# Tuning a nanobody against a radical SAM protein

The target was a radical SAM core domain-containing protein from Zestosphaera tikiterensis, possibly a single domain of it.

Target sequence: MPPTHIKHHHQNKLEETATYKLFIPALKGRLSVVSLTSGGIVKIDWKAWTPQVYEALTGVNGVKAVERVKENVKLVNELSTSRPEPPLLVVSTLLVPGYVTIEEVEHIAEFLANVNPNIPYVLLAFYPKHLMSDLPTTSREHAFKAYEVARNAGLKEVFIGNVWLLSNSYTVKT

Starting nanobody: EVQLVESGGGVVQPGGSLRLSCVASRIDVANSEMAWYRQTPGNQRDWLATIIFGIFTSYADSVKGRFTVSRDNAKNTVYLQMNSLRPEDTALYYCRDEWLEYWGQGTLVTVSS

In silico complex, binder last:
């Protein structure tokens, strides 16, 4: 059993793609290399570009977390050259109103595009089900502007997840 | 309210096949991450398969090559095609919306001779 899901000194084995959401946020960029022969996908939840915003959203050391996410994206992307289909790496960002601005998305997308413009990038609509229940859901303007800046940064595969949850409760400034 | 309703479970002989369905309401399966899990008595739910945006798929080693996840966007439904079933596949099968963390109520699969 293993970490034979993979390996490298990370323990995210699981369970791997289904539990990666819990693993990645909690371990701050720790990665388990999903077995390339199993067809697993590594999903990296990139919470924010700015360390202070990352720390505000997660409670962990934001400087270390952002640096670890950058390192993990590069590592997994290098591994993806041995298995391009399905893509080994997917990156996502939750569009938390008031925290994850258009500029946060732009910086993340620029980094991803410089690493590999074909990395799928998912912009997730925020739904106040658990924490931060006093915030609205992500506005349509927020999501679509984030989509546009991510595309303009050079990413070729950008998606908006949970698009049916988008609201009109606020506008964003560029 | 989000609802996920699984169906298609039943009794099947070893080597047989079943197709499970998960009909979703108040979410759009084409723009979500959907997954299948199963649970045997006294154990935690085990992840089996994931489909993201209806196109990116991933499988647990125990079912890879035997199970296939797919969707029908017009019916807002996710499927789990289960082939070459074994007695150890006997379990309660659940679908889940991973991003919003909603579960269905489950459908029972029994593989017995």
């Amino acid at each position: 059993m293993p970490p034979t899901h993979i390996k490298h000194h990370h323990q995210n084995k699981l369970e791997e793609t289904a539990t990666y959401k819990l693993f990645i946020p909690a371990l701050k960029g720790r990665l388990s290399v999903v077995s390339l022969t199993s067809g697993g996908i590594v999903k990296i939840d990139w919470k924010a570009w700015t360390p202070q915003v990352y720390e505000a959203l997660t409670g962990v050391n934001g400087v270390k977390a952002v640096e670890r996410v950058k390192e993990n994206v590069k590592l997994v992307n290098e591994l993806s050259t041995s298995r391009p289909e399905p893509p080994l790496l997917v990156v996502s960002t939750l569009l938390v109103p008031g925290y994850v601005t258009i500029e946060e998305v732009e910086h993340i997308a620029e980094f991803l595009a410089n690493v590999n413009p074909n990395i799928p990038y998912v912009l997730l609509a925020f739904y106040p089900k658990h924490l931060m229940s006093d915030l609205p859901t992500t506005s349509r303007e927020h999501a679509f502007k984030a989509y546009e800046v991510a595309r303009n940064a050079g990413l070729k595969e950008v998606f908006i997840g949970n698009v049916w949850l988008l609201s009109n409760s606020y506008t964003v400034k560029t | 309210e989000v609802q996920l309703v699984e169906s298609g479970g039943g009794v099947v002989q070893p080597g047989g096949s079943l197709r499970l369905s998960c009909v979703a309401s108040r979410i759009d399966v084409a723009n979500s991450e959907m997954a299948w899990y199963r649970q045997t008595p006294g154990n935690q739910r085990d992840w089996l398969a994931t489909i993201i945006f209806g196109i990116f798929t991933s499988y647990a080693d125990s079912v890879k090559g035997r199970f296939t996840v797919s969707r029908d966007n017009a019916k807002n439904t996710v499927y789990l095609q289960m082939n070459s079933l074994r007695p150890e596949d006997t379990a309660l099968y659940y679908c889940r919306d991973e991003w919003l963390e909603y579960w269905g109520q489950g459908t029972l699969v029994t593989v017995s001779s």

The site spanned target strands bearing K43, V90, V122, L124 and F159, nearby loops, and a helical stretch around W164. Numbering is sequential along each chain and follows no antibody scheme. All structures and effects came from computation, not from experiment. Every substitution was in the binder, and each variant was built on and compared with the best design so far.

## Target W164 and the hydrophobic strands

D28L made the binder stickier toward the target, by prediction, and was kept. Both side chains lay against target W164, but leucine probably suited the indole ring better than a carboxylate did. The pose also shifted, rearranging CDR2 contacts.

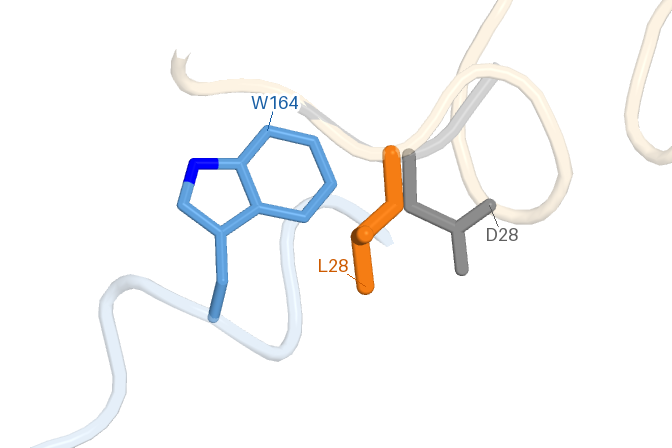
D28L beside target W164, with the old side chain gray, the new one orange and target residues blue. Each close-up shows one of several predicted models, with close polar atoms joined by dashes; a bond that most other predictions lack is treated as absent in the text.

With R26K+F56K, modelled binding dropped. Binder R26 had only grazed target W164, whereas F56 had rested on target L88, P120 and F159. The variant had no reliable pose. A lysine on that nonpolar patch was a plausible cause, though neither substitution was tested alone.

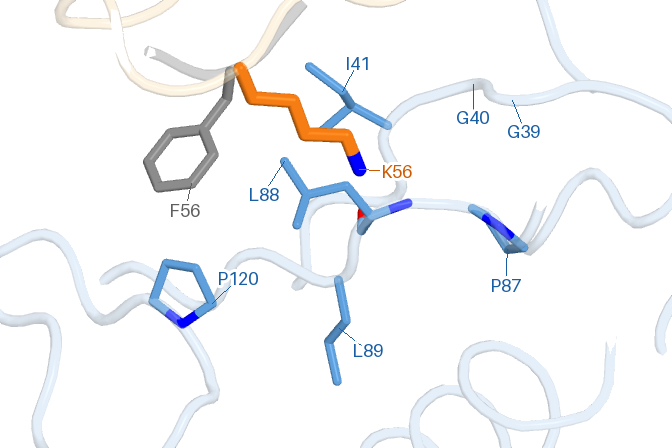
F56K laid onto the earlier pose, near target P87, L88 and P120.

I52L+F53L was predicted to make the nanobody bind better, and both were carried forward. In a shifted pose, binder residue 52 moved from target I41 to V90, while residue 53 kept F159 but left V122. The leucines may have fitted the strands more comfortably, but their contributions could not be separated.

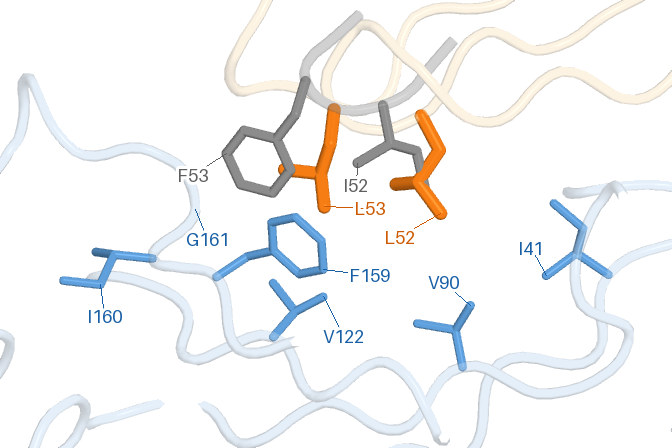
I52L+F53L among target I41, V90, V122 and F159.

## CDR1 along target I160 to W164

The L28S mutant looked like a step backward in the model. Serine still touched target W164, but binder R26 lost its backbone hydrogen bond to that residue and I27 slipped over to target L165. Like the original aspartate, serine presumably offered the ring too little nonpolar surface.

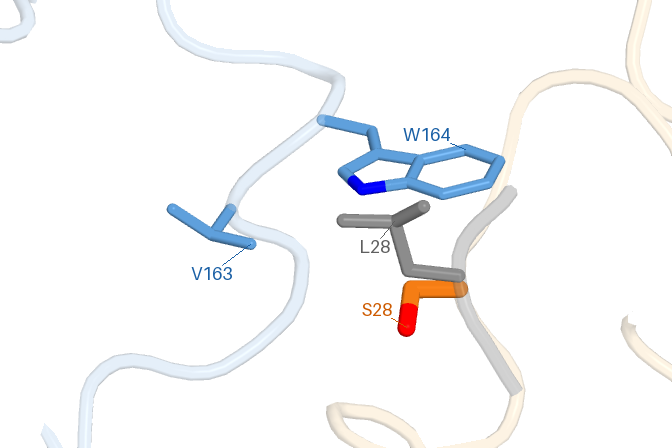
L28S beside target V163 and W164.

The computed interaction of the N31E variant lost a great deal of strength, and no dependable pose emerged. Binder N31 had hydrogen-bonded to the backbone of target I160, N162 and V163. Glutamate is longer, charged and lacks the amide's donor group, so it probably could not sustain that network.

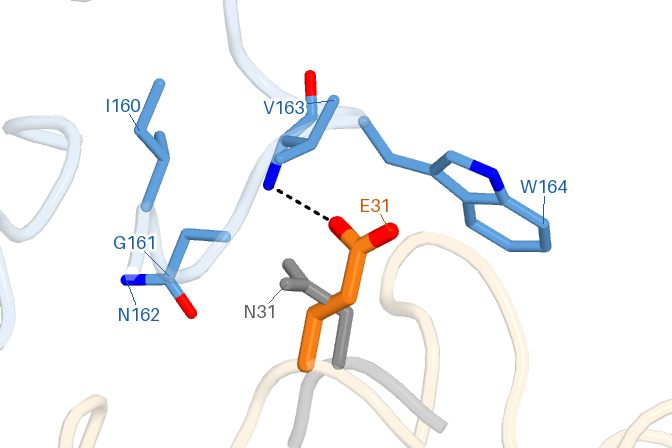
N31E beside target I160 through W164.

## Around target I41, K43 and L124

S58I+W99F rendered the binder far less sticky in the prediction, with no trustworthy pose. Binder S58 had sat against target I41, and W99 had covered target V122, L124 and G161. Crowding at 58 or reduced coverage at 99 could each have been responsible.

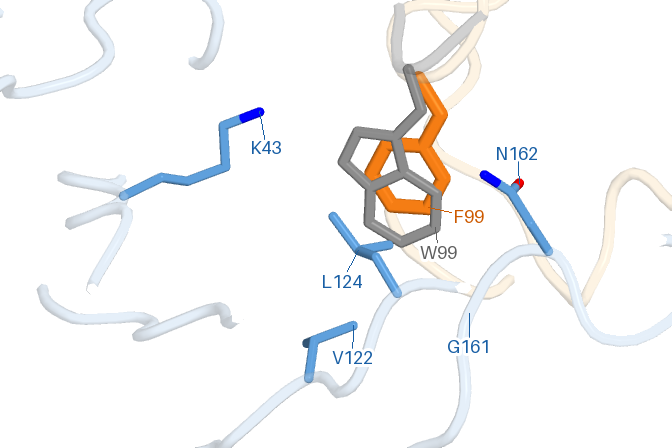
W99F laid onto the earlier pose, near target V122, L124 and G161.

For E33D+S58D, predicted binding fell sharply and the model could not settle on a pose. Binder E33 had formed a salt bridge with target K43. The pair shortened that acid and put a charge where S58 had met nonpolar target I41, leaving the cause open.

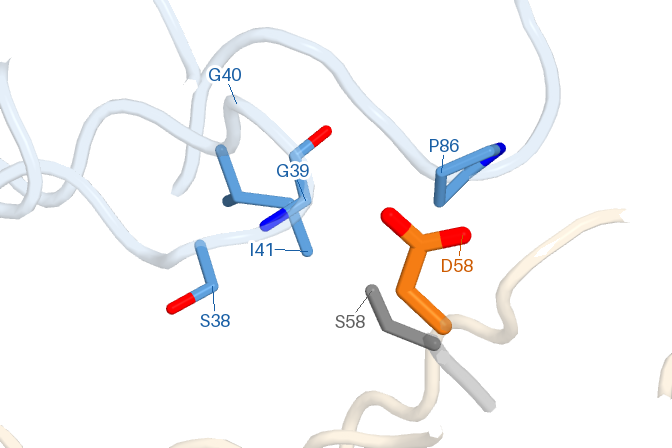
S58D near target G39, G40 and I41.

I27R+W99I was computed to make the nanobody bind much worse. It adopted a different pose, in which binder R27 only brushed the W164 that isoleucine had leaned on, and I99 made no consistent target contact. Both positions had given up hydrophobic packing, so neither could take the blame alone.

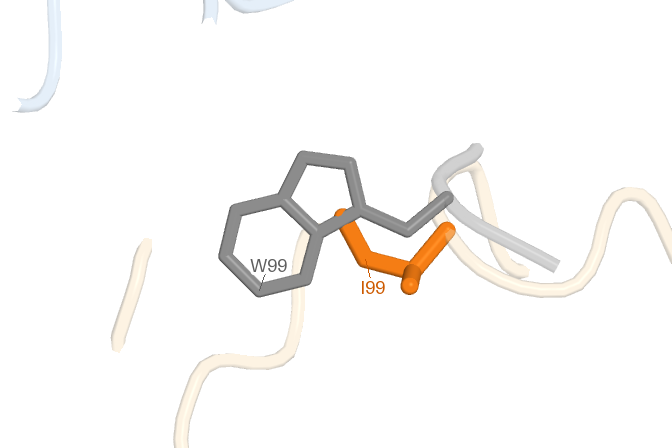
W99I with the old binder laid onto the new pose, where no target residue is close enough to be drawn.

## CDR2 by target F159, and the flanking loops

The F56W+T57I mutant looked like an improvement in the model, and both substitutions were kept. Binder F56 had touched target P87 and F159; in a shifted pose, tryptophan also reached V90 and P120. Residue 57 merely skimmed target P86 before and after. The broader ring was the likelier contributor, although it was not isolated.

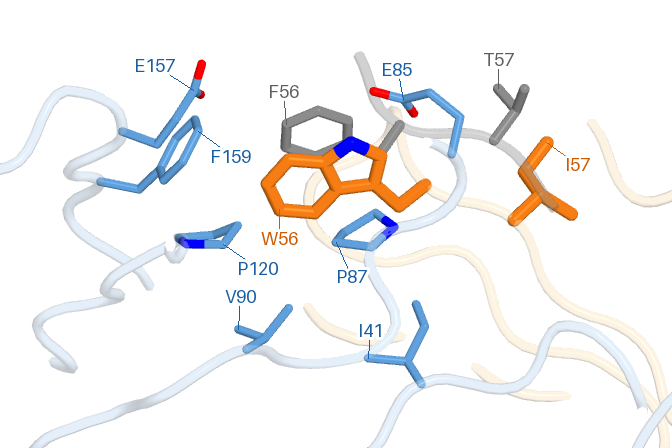
F56W+T57I near target P87, V90, P120 and F159.

The I55L variant's predicted interaction stayed about as strong as that of the best design so far, so it was not adopted. Leucine settled against target F159, which isoleucine had hardly reached, but the closer contact brought no evident benefit.

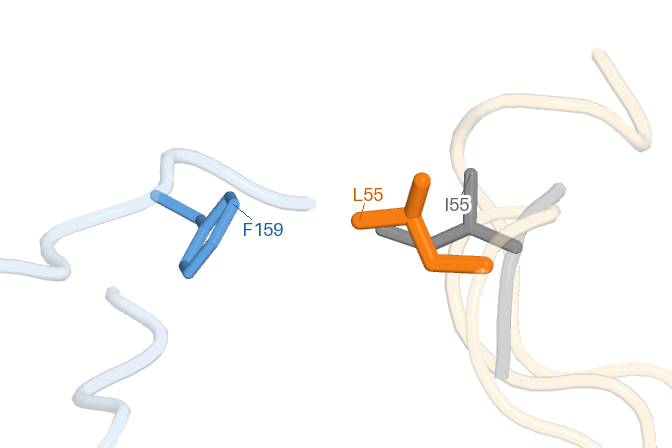
I55L beside target F159.

L28D+W56F, which restored two starting residues, left the binder less sticky by prediction. Aspartate still met target W164, but phenylalanine lost target V90 and F159. As the pose shifted, binder N31 also lost hydrogen bonds to the backbone of target I160 and N162. This agreed with the earlier results at both positions without apportioning the loss.

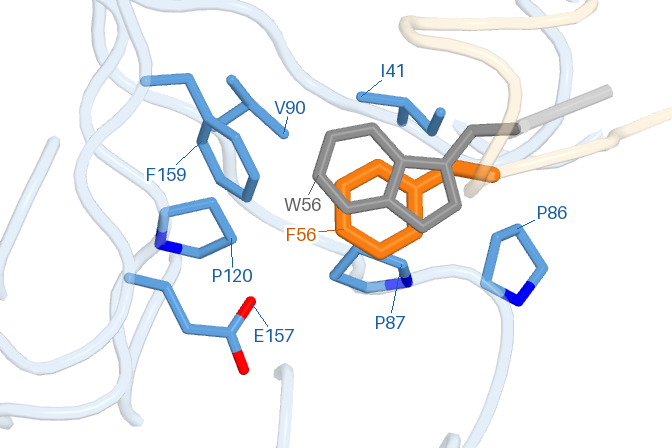
W56F near target P87, V90, P120 and F159.

With I55K+E101A, modelled binding held roughly steady, and neither was retained. Binder residue 55 remained at the fringe of target F159. The backbone hydrogen bond between binder residue 101 and target K129 disappeared, as did the packing of binder Y102 on K129, suggesting that this edge contributed little.

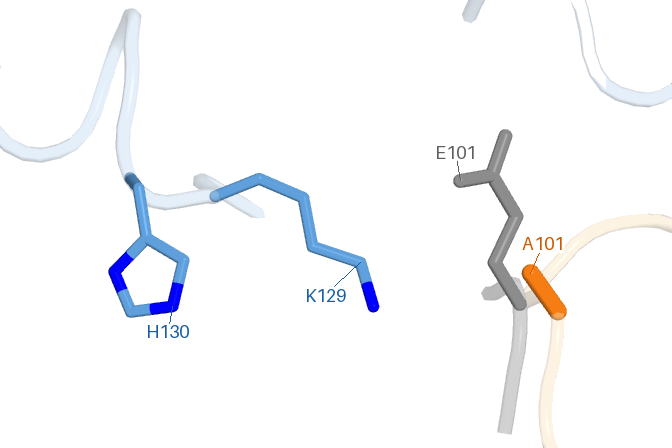
E101A near target K129 and H130.

L28G+L53T was predicted to make the nanobody bind far worse, and no credible pose was found. The leucines had covered target W164 and F159, respectively. Glycine removed one side chain and threonine made the other smaller and more polar, probably weakening both aromatic contacts together.

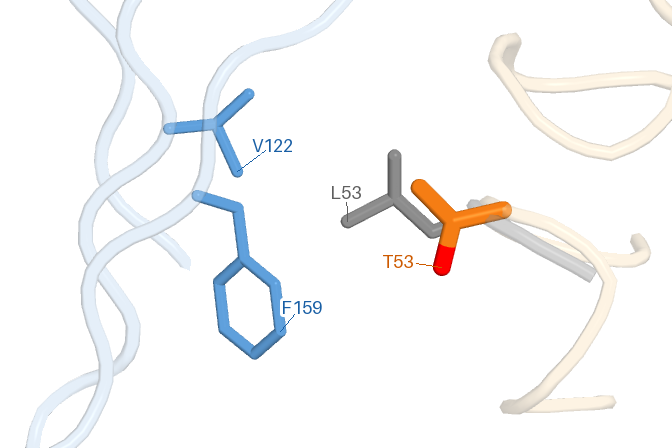
L53T laid onto the earlier pose, near target V122 and F159.

## Target K43 and the patch around V90

The E33D mutant looked like a gain in the model and was kept. Aspartate preserved the salt bridge to target K43 in a shifted pose, while giving up glutamate's packing against it. The shorter acid may have held the charge with less flexibility, though the contacts alone did not explain the gain. This pointed to S58D as the likelier problem in E33D+S58D, albeit on an earlier background.

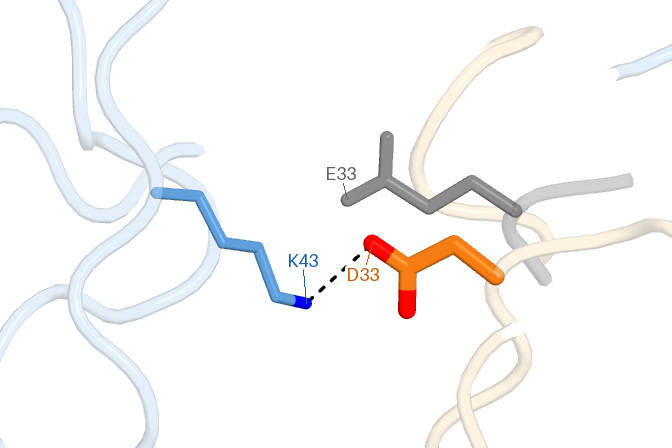
E33D beside target K43.

The E98D variant's computed interaction kept about the same strength, and it was set aside. Binder E98 had scarcely touched target Y20 and K43, whereas aspartate formed a salt bridge with K43. With binder D33 already paired to that lysine, another acid may have had little to add.

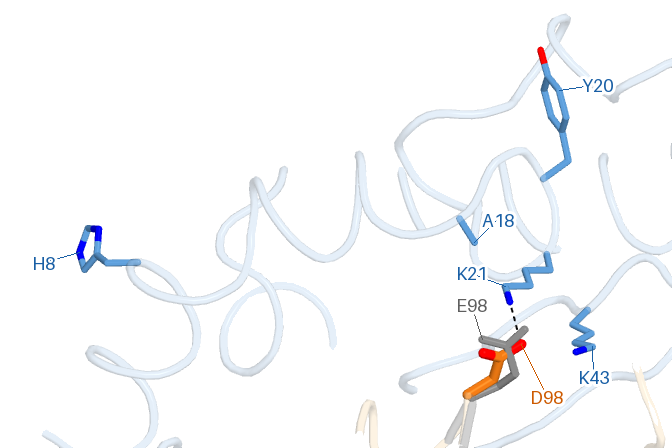
E98D near target Y20 and K43.

L52P rendered the binder far less sticky in the prediction, leaving no convincing pose. Leucine had rested on target V90. Proline shortens that reach, lacks a backbone NH and restricts the chain, so it may have distorted CDR2 as well.

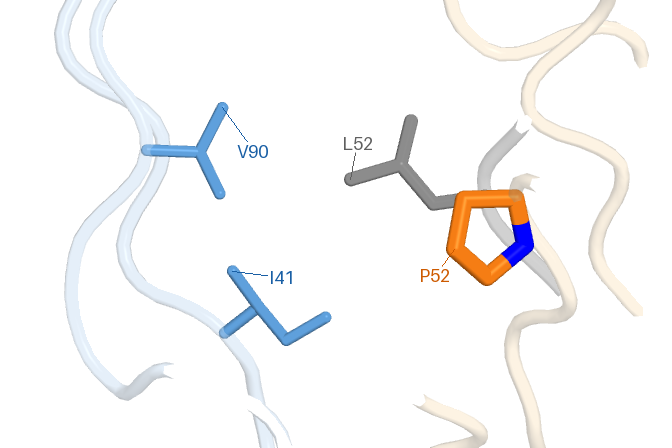
L52P laid onto the earlier pose, near target I41 and V90.

For W56R+Y102Q, modelled binding dropped steeply and no reliable pose remained. Binder W56 had spanned target P87, V90, P120 and F159, while Y102 had only brushed target Y127 and K129. As with F56K, a positive charge on the nonpolar patch was the likelier cause, but it was again paired with another substitution.

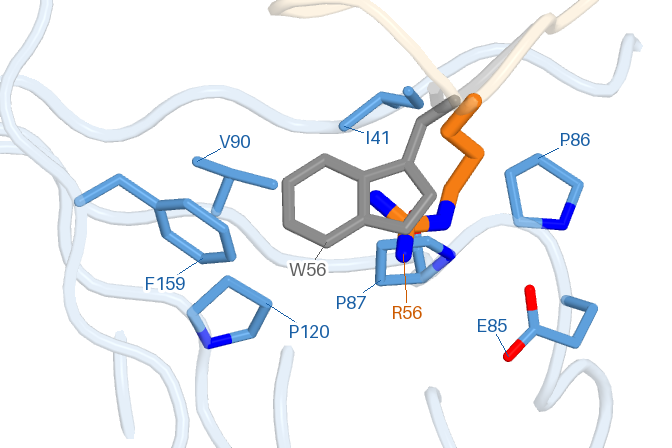
W56R laid onto the earlier pose, near target P87, V90, P120 and F159.

## The interface as a whole

The best design carried D28L+E33D+I52L+F53L+F56W+T57I. It was predicted to bind far better than the starting nanobody, with a confidently modelled interface.

Final sequence: EVQLVESGGGVVQPGGSLRLSCVASRILVANSDMAWYRQTPGNQRDWLATILLGIWISYADSVKGRFTVSRDNAKNTVYLQMNSLRPEDTALYYCRDEWLEYWGQGTLVTVSS

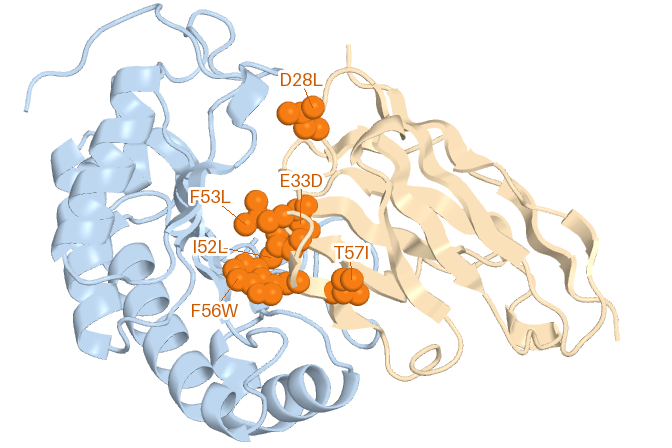
The final complex, with the target pale blue, the binder pale orange and side chains that differ from the start as orange spheres.

The predictions favored nonpolar cover for two parts of this target. At W164, that meant binder L28 alongside I27. Across the strands and nearby prolines, it meant leucines at binder positions 52 and 53 and tryptophans at 56 and 99, although much of that evidence came from paired substitutions. Between these patches, they favored asparagine at binder position 31 to hydrogen-bond with the target backbone, and aspartate at 33 to pair with target K43. Binder positions 55, 98 and 101 tolerated the changes tried, and added contacts at 55 or 98 brought no clear gain.

The predictions argued against small polar or acidic residues at binder position 28, glutamate at 31 and proline at 52. Less directly, they disfavored a positive charge at 56, replacing the small serine at 58 with a bulky or charged residue, and shrinking the tryptophan at 99.